# Shaping a minibinder against a Streptomyces DUF4357 protein

The target, a DUF4357 domain-containing protein from Streptomyces: MPTLSINFDPAVLAHLMNASGDDTVHVTLSLGSGDEPSSPKKVVPRGPLADLMKADLLKAGTVLTFHQRRANRSGRAVVTADGQLVVDGHATPFPSPSKAAEAVTGNVINGWTLWHVEGDGRTLDVLRHELESRTSQ

The starting binder, 91 residues long: DFHLTREMPVKIRAFRMAPDIVYLEARLDGRIFRMLIRRDGSVIDNPDPDLDVVASRKGGDQFYTFSAASPASAPSFNALIERLRRRLERQ

Here is the predicted structure of the unmutated complex.
Amino acid sequence: MPTLSINFDPAVLAHLMNASGDDTVHVTLSLGSGDEPSSPKKVVPRGPLADLMKADLLKAGTVLTFHQRRANRSGRAVVTADGQLVVDGHATPFPSPSKAAEAVTGNVINGWTLWHVEGDGRTLDVLRHELESRTSQ
Amino acid sequence: DFHLTREMPVKIRAFRMAPDIVYLEARLDGRIFRMLIRRDGSVIDNPDPDLDVVASRKGGDQFYTFSAASPASAPSFNALIERLRRRLERQ
């Protein structure tokens, strides 16, 4: 089975971790029919976002945002393939929208109503209601 | 079976989604290869439904290996690999 591998040495990867925008970097490119197993395991989402992801209402890589006007506080997170949230400024993924919201706000808060899909404006709670609508038919 | 390795410049678009999460696009011969990666080099996801990506390490270097995600996407991917192979063999 044909494959394409892009190899980044550590210095190039470190550079890209700090980059913003377009750049040209030197990489090692490898093409071939792999002898190695090339059936990457699909990560199965777990946790409270799992049903949304299995229903394709929420995708891995989706950016979630919020803005709290009274507190002048904003947050940004990315949904992982296994159903966690990686929050801007935090190294460890959070297992739920509410845990992610607590990490940013410092308060116990309902993450389902706080986090919005970037560019879309819908909350995670709206997506959950859409899932419930599909499953009640 | 074949194997071809080349060091070359590649256009990469990158932005930081979080201090430890970066979105990368690599443009090769008109195809865009996308991934979300953590600071430790692990892949979070590939948003392209036609591709799979697997992260691995060899000799301290970080590799990201792309393949067709399904039989339906394989012809397009295989054609790209063959075009790249031919072009790079001339170098």

The site centres on two target strands. The binder's first strand pairs with the target from Gly21 to Ser33, and its fifth with target Leu4 to Phe8, while hydrophobic side chains meet between them. All structures and effects on binding here come from computational prediction, so they are plausible guesses rather than measurements.

Substitutions are always in the binder. Each mutant is made from, and compared with, the best design so far, called the baseline.

## 1. Positions 14, 52, 62 and 88

This mutant has asparagine in place of Ala14, alanine in place of Asp52, and methionine in place of both Gln62 and Leu88. Ala14 pairs with target Gly21, Asp52 has no lasting contact, Gln62 touches target Leu13, and Leu88 grazes target Leu31. Is binding preserved?

Preserved and improved, the prediction says, so this becomes the baseline. Asn14 hydrogen-bonds to the target backbone at Leu16, Ala19 and Gly21, and Met88 rests against target Leu29 and Leu31. Either could contribute, but this mutant cannot apportion credit.

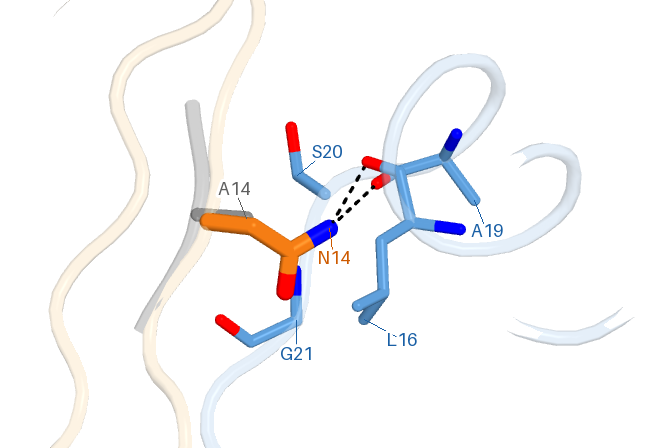
Asparagine (orange) in place of Ala14 (gray, old binder overlaid on the new pose), with target Leu16 and Ala19 to Gly21 in blue. In every panel, a dashed line is a polar contact in that particular model; some don't hold up in repeat predictions, and the text doesn't count them.

## 2. Position 11

Lys11, on the first strand, touches target Asp23. If methionine in place of Lys11 were the only difference, would binding remain the same?

Yes, it is predicted to. Methionine keeps the contact, suggesting that the charge matters little.

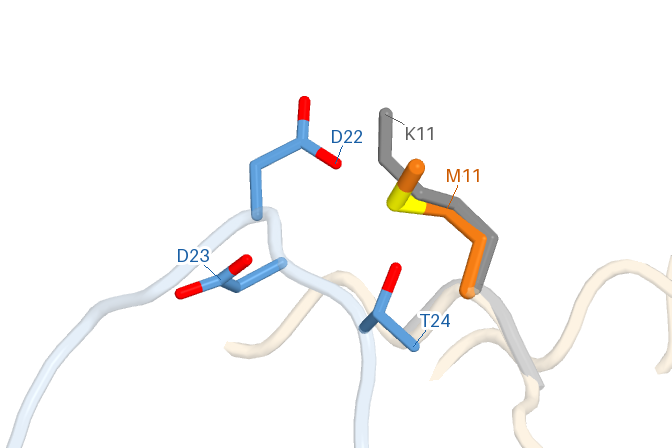
Methionine in place of Lys11, near target Asp22 to Thr24.

## 3. Position 14

Asn14 hydrogen-bonds to the target backbone where a helix gives way to a loop. Is proline in place of Asn14 harmful or helpful?

Harmful, by prediction. Proline touches target Leu16 and Ala19 but cannot donate hydrogen bonds, which probably explains the loss.

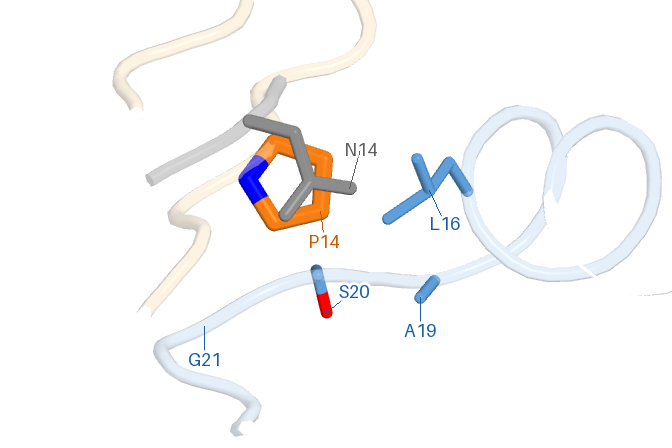
Proline in place of Asn14, near target Leu16, Ala19 and Gly21.

## 4. Position 78

Asn78, on the binder's helix, grazes target Pro2. Is binding preserved with isoleucine in place of Asn78?

Yes, predicted binding is essentially preserved. Isoleucine sits more fully against that proline, without evident benefit.

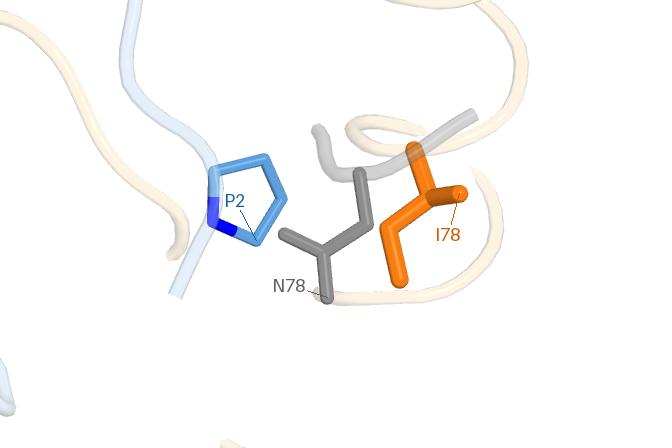
Isoleucine in place of Asn78, near target Pro2.

## 5. Positions 14, 15, 47 and 61

Take proline in place of Asn14, methionine in place of Phe15, leucine in place of Pro47 and arginine in place of Asp61. The originals touch target Gly21, Arg76, Ala60 and Asn7, respectively. Would binding remain the same?

No, it is predicted to decrease. Met15, Leu47 and Arg61 keep those partners, but the hydrogen bonds from the Asn14 side chain disappear. Proline, already unfavorable alone, is the likely cause.

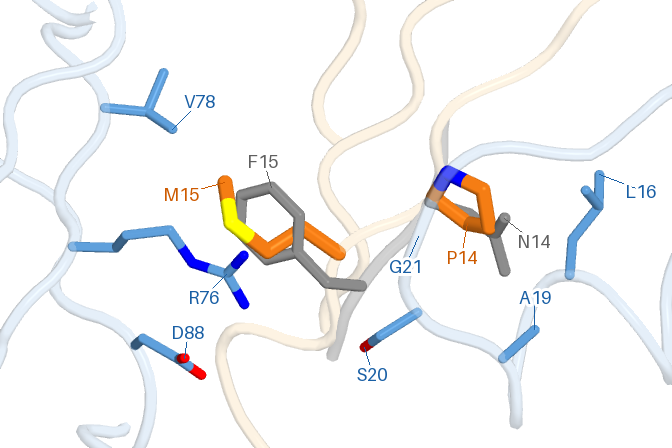
Proline and methionine in place of Asn14 and Phe15, near target Leu16, Gly21 and Arg76.

## 6. Positions 4, 9, 17 and 47

Binder Leu4, Pro9, Met17 and Pro47 meet target Leu31, His26, Val78 and Ala60, respectively. Are valine, glutamine, histidine and tryptophan in their places, in that order, harmful or helpful?

Harmful, as modelled. Val4 pairs with target Leu29 as the start of the strand slips by two residues, and His17 leaves a patch of target valines for Asp88 and Gly89. Either disturbance could be responsible.

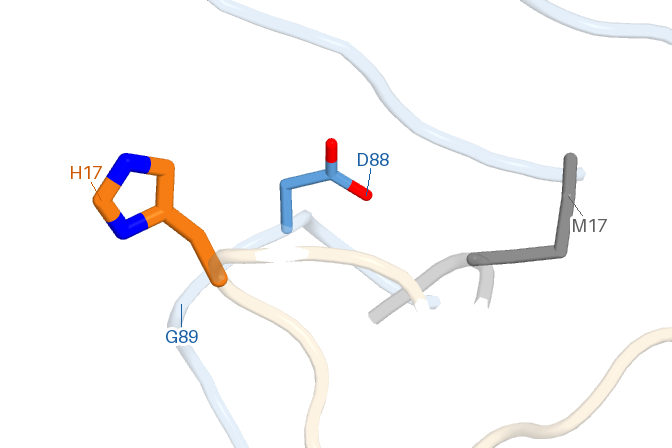
Histidine in place of Met17, old binder overlaid, near target Asp88 and Gly89.

## 7. Positions 4, 12, 13 and 66

Here we have isoleucine in place of Leu4, glutamine in place of Ile12, glycine in place of Arg13 and tyrosine in place of Phe66. Ile12 nestles among target Phe8, Leu16 and Val25, Arg13 forms a salt bridge with target Glu118, and the other two make strand pairings. Is binding preserved?

No, predicted binding is greatly reduced. Those pairings survive, but Gln12 loses target Phe8 and Val25, and the salt bridge goes. A polar group in a hydrophobic pocket is probably costly, and glycine may loosen the strand.

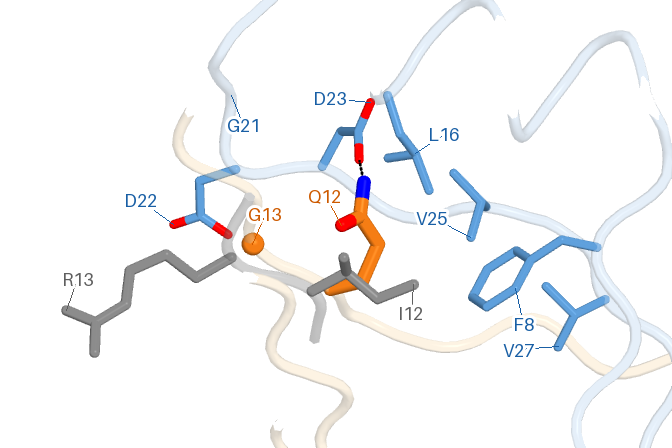
Glutamine and glycine in place of Ile12 and Arg13, near target Phe8, Leu16, Asp22 and Val25.

## 8. Positions 12, 37, 63 and 85

Take asparagine in place of Ile12, glutamine in place of Ile37, arginine in place of Phe63 and isoleucine in place of Arg85. The originals touch target Phe8, Met17, Asn7 and, faintly, Leu31, respectively. Would binding remain the same?

No, it is expected to fall sharply. Arg63 hydrogen-bonds to target Asn7, but the other three make no lasting contact. Lost hydrophobic packing at positions 12 and 37 is a plausible reason.

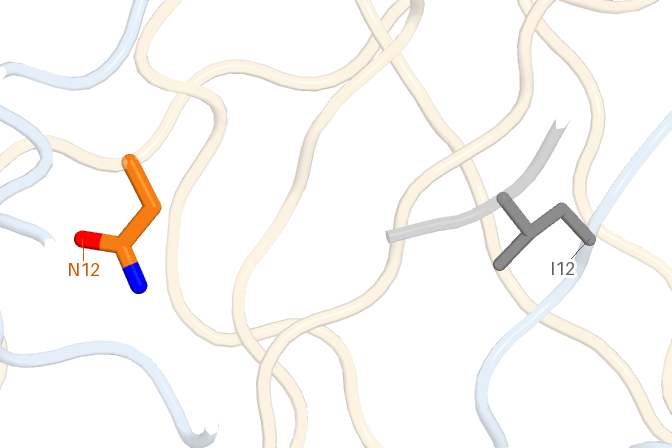
Asparagine in place of Ile12, with the old binder overlaid on the new pose.

## 9. Positions 15, 22, 47 and 78

Binder Phe15, Val22, Pro47 and Asn78 lie by target Arg76, Met17, Ala60 and Pro2, respectively. Are methionine, threonine, leucine and aspartate in their places harmful or helpful?

Neither, the prediction suggests. Thr22 hydrogen-bonds to the backbone of target Met17 and Leu47 reaches target Thr80, but losses elsewhere may offset these gains.

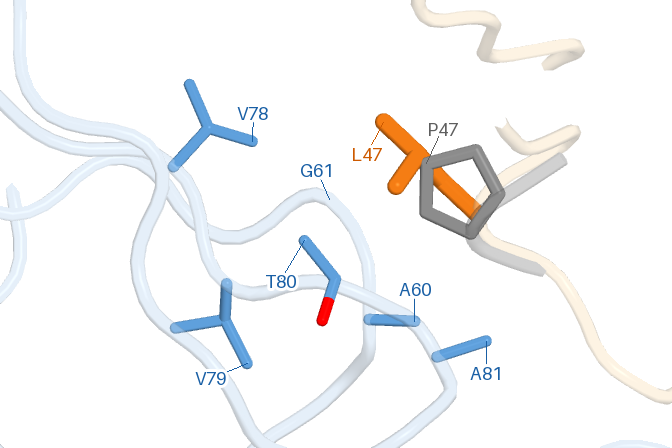
Leucine in place of Pro47, near target Ala60, Gly61 and Thr80.

## 10. Positions 4, 24, 37 and 54

This mutant has tryptophan in place of Leu4, tyrosine in place of both Leu24 and Ile37, and leucine in place of Val54. The originals meet target Leu31, Phe8, Met17 and, faintly, Ser38, respectively. Is binding preserved?

No, the prediction is far worse. It yields no reliable arrangement of the complex, so new contacts cannot be read. Three bulky aromatics may overcrowd the interface.

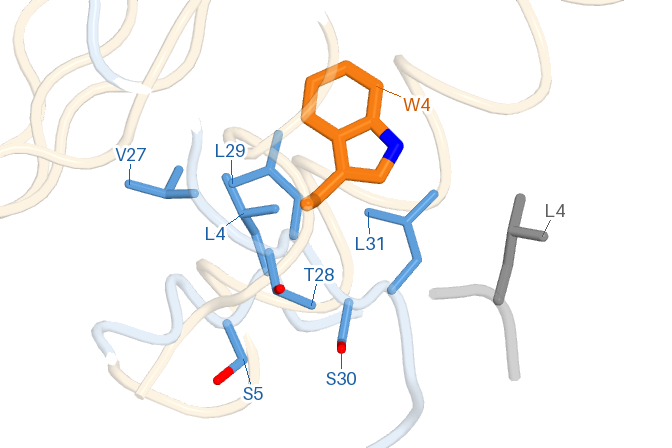
Tryptophan in place of Leu4, laid onto the baseline's pose, near target Leu4, Leu29 and Leu31.

## 11. Position 62

Met62, on the fifth strand, pairs with target Phe8 and touches target Leu13. If glutamine in place of Met62 were the only difference, would binding remain the same?

Yes, as computed. The original glutamine makes both contacts too, so methionine here probably contributes little to the first mutant's gain.

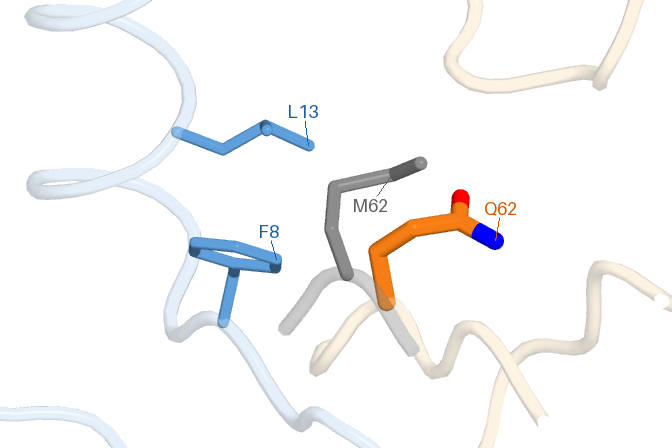
Glutamine in place of Met62, near target Phe8 and Leu13.

## 12. Positions 15, 47, 62 and 64

Binder Phe15, Pro47, Met62 and Tyr64 touch target Arg76, Ala60, Leu13 and Phe8, respectively. Are glutamate, isoleucine, tryptophan and phenylalanine in their places harmful or helpful?

Harmful, by prediction. Trp62 and Phe64 keep their partners and Glu15 forms a salt bridge with target Arg76, but contacts with target Ala60, Val87 and Glu118 are lost. No single cause stands out.

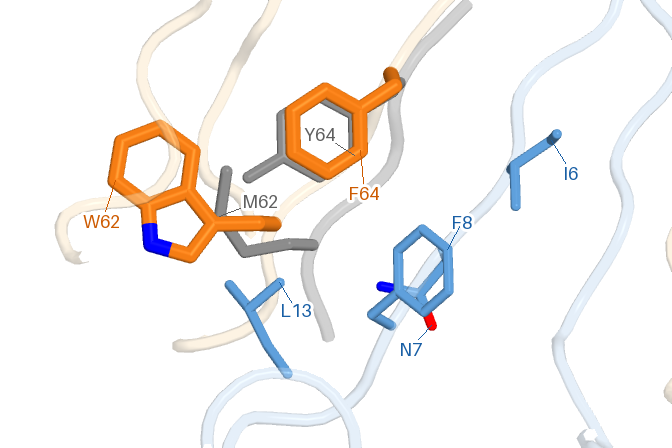
Tryptophan and phenylalanine in place of Met62 and Tyr64, near target Ile6, Phe8 and Leu13.

## 13. Positions 7, 12, 14 and 15

Take threonine in place of Glu7, valine in place of Ile12, proline in place of Asn14 and methionine in place of Phe15. The originals touch target His26, Phe8, Gly21 and Arg76, respectively. Is binding preserved?

No, modelled binding is reduced. Thr7 gains a hydrogen bond to target Thr28, but the shorter Val12 misses target Phe8 and Leu16. Proline alone might account for the decline.

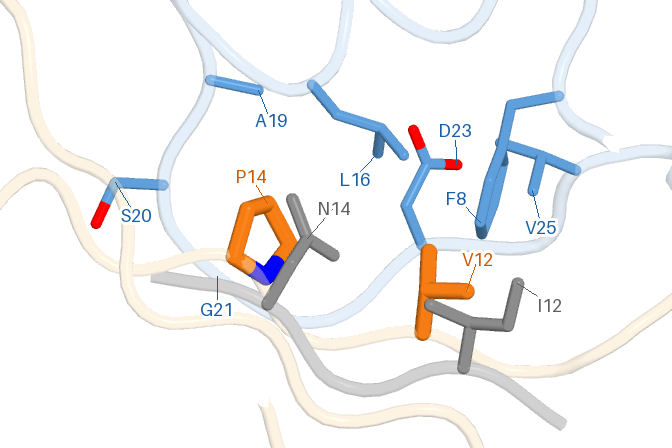
Valine and proline in place of Ile12 and Asn14, near target Phe8, Leu16, Gly21 and Val25.

## 14. Positions 1, 3, 9 and 28

Binder Asp1, His3, Pro9 and Leu28 lie by target Ser33, Gly32, His26 and Leu29, respectively. With glutamate, tyrosine, leucine and methionine in their places, would binding remain the same?

Yes, it is expected to. All keep those neighbors, and Met28 also reaches target Leu4 and Ile6. Losses elsewhere, including the salt bridge to target Glu118, may cancel the extra packing.

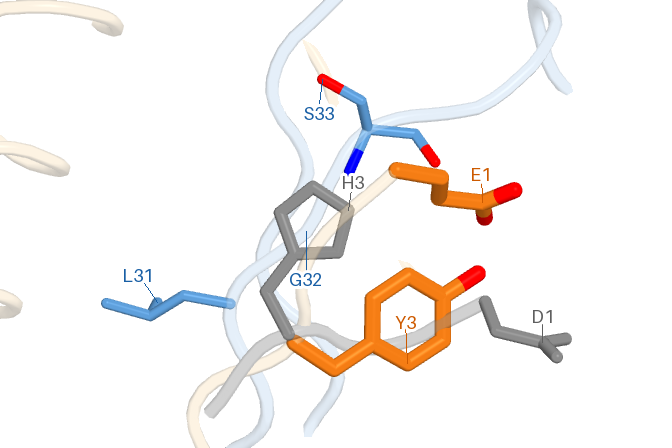
Glutamate and tyrosine in place of Asp1 and His3, old binder overlaid, near target Leu31 to Ser33.

## 15. Positions 2, 17, 28 and 65

Here we have tyrosine in place of Phe2, histidine in place of Met17, methionine in place of Leu28 and tyrosine in place of Thr65. The originals touch target Ser30, Val78, Leu29 and Ser5, respectively. Is the combination harmful or helpful?

Very harmful, as modelled. His17 loses the valine patch and the pairing with target Gly89 and His90, while Tyr65 lacks the hydrogen bond to target Ser5. Both His17 mutants fare poorly, which casts suspicion on it without isolating it.

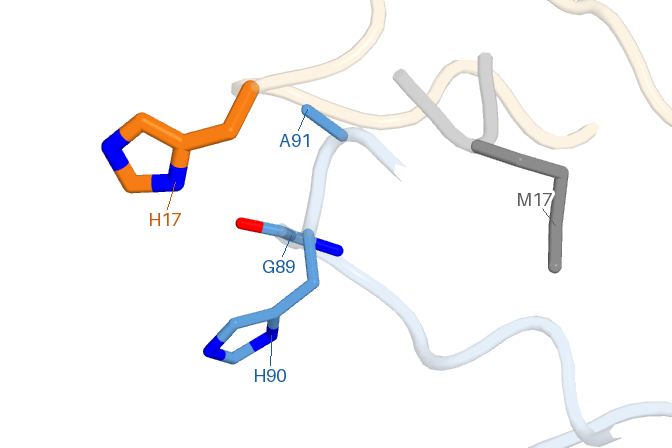
Histidine in place of Met17, old binder overlaid, near target Gly89 to Ala91.

## 16. Position 64

Tyr64 pairs with target Ile6 and leans on target Phe8. Is binding preserved with tryptophan in place of Tyr64?

Yes, essentially, in the prediction. Tryptophan keeps both contacts and reaches target Leu13, so there seems to be room for a larger ring.

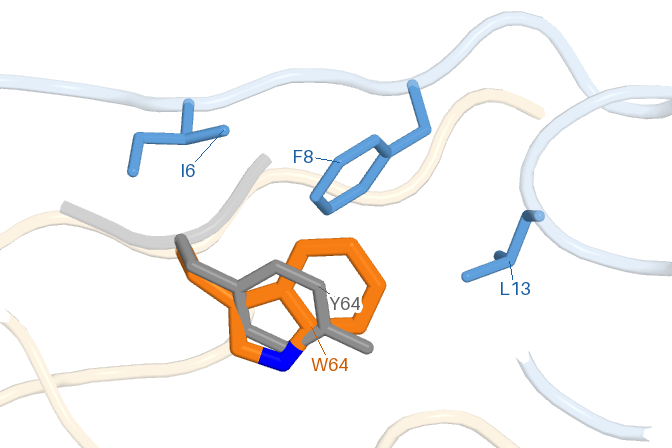
Tryptophan in place of Tyr64, near target Ile6, Phe8 and Leu13.

## 17. Positions 14, 21, 38 and 81

Take leucine in place of Asn14, aspartate in place of Ile21, methionine in place of Arg38 and tyrosine in place of Ile81. Asn14 bonds to the target backbone, Ile21 and Arg38 graze target Ala91 and Met17, and Ile81 touches target Pro2, Leu4 and Leu31. Would binding remain the same?

No, it is predicted to decrease, and the binder shifts position. Leu14 cannot make asparagine's side-chain hydrogen bonds, and Tyr81 loses target Leu4. Both may contribute.

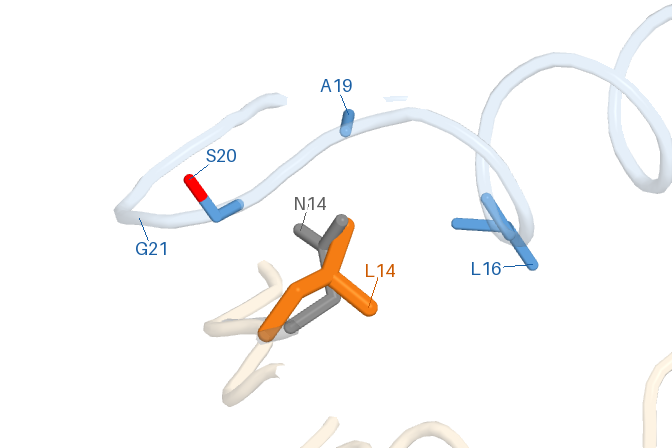
Leucine in place of Asn14, old binder overlaid, near target Leu16 and Ala19 to Gly21.

## 18. Position 10

Val10, on the first strand, pairs with target Val25 and sits against target Val27 and Leu29. Is tyrosine in place of Val10 harmful or helpful?

Very harmful, by prediction. Tyrosine keeps these partners and adds target Ile6, so the contacts do not explain the drop. Perhaps its large, polar-tipped ring fits this hydrophobic space badly.

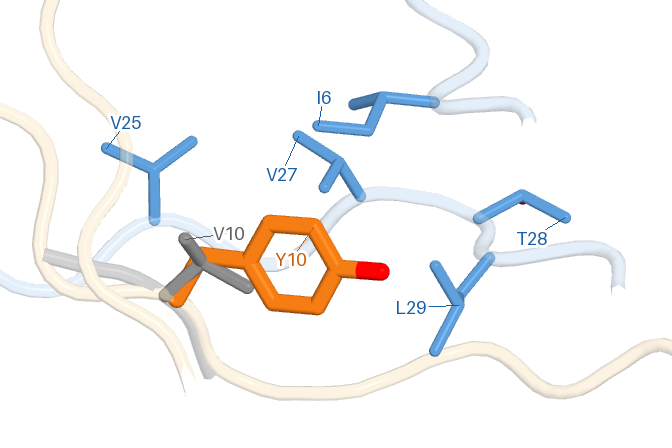
Tyrosine in place of Val10, near target Ile6, Val27 and Leu29.

## 19. Position 61

Asp61, on the fifth strand, hydrogen-bonds to target Asn7 and touches target Phe8 and Asp9. Is binding preserved with threonine in place of Asp61?

Preserved and improved, as computed, making this the baseline. Threonine still touches target Asn7 and now hydrogen-bonds to target Asp9, probably also relieving repulsion between two negative charges.

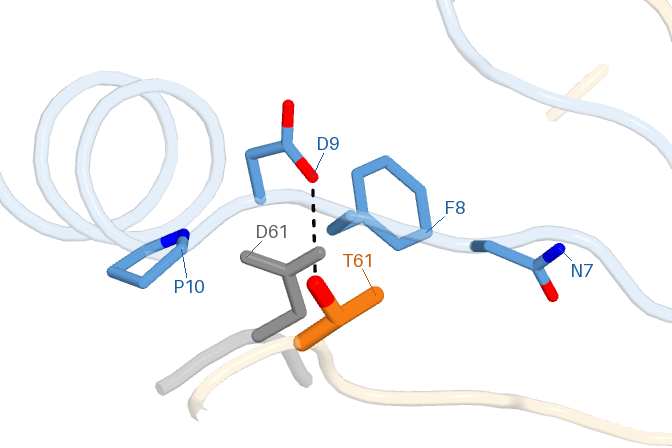
Threonine in place of Asp61, near target Asn7 to Pro10.

## What this target wants

The best design overall is mutant 19: DFHLTREMPVKIRNFRMAPDIVYLEARLDGRIFRMLIRRDGSVIDNPDPDLAVVASRKGGTMFYTFSAASPASAPSFNALIERLRRRMERQ

It carries Asn14, Ala52, Met62 and Met88 from the first mutant, plus Thr61, and is predicted with a confident interface to bind far better than the starting design.

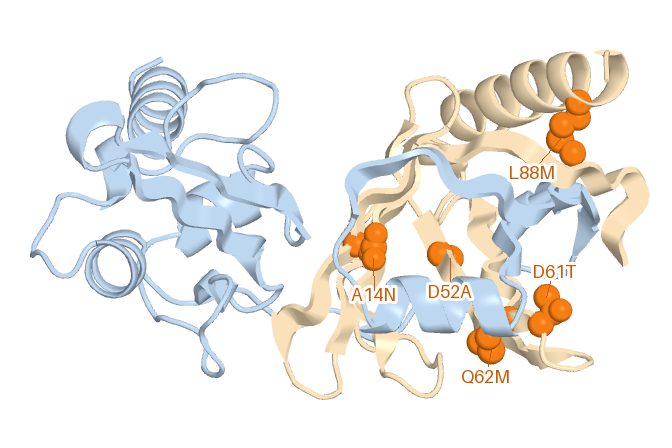
The final complex, with the target pale blue, the binder pale orange and the substituted side chains as orange spheres.

The predictions favor a binder whose first and fifth strands pair with the target around a hydrophobic core. They favor compact valine at binder position 10, asparagine at 14 to bond with the target backbone, and neutral threonine at 61 beside target Asp9. Combined substitutions suggest, less firmly, keeping hydrophobic side chains at 12, 17 and 37. Binder positions 11, 62, 64 and 78 each tolerate the single substitution tried.

The predictions disfavor tyrosine at 10 and proline at 14, and probably also polar residues or several bulky rings in the core. Additional contacts alone do not reliably improve predicted binding: each side chain needs the size and chemistry that suit its part of the target.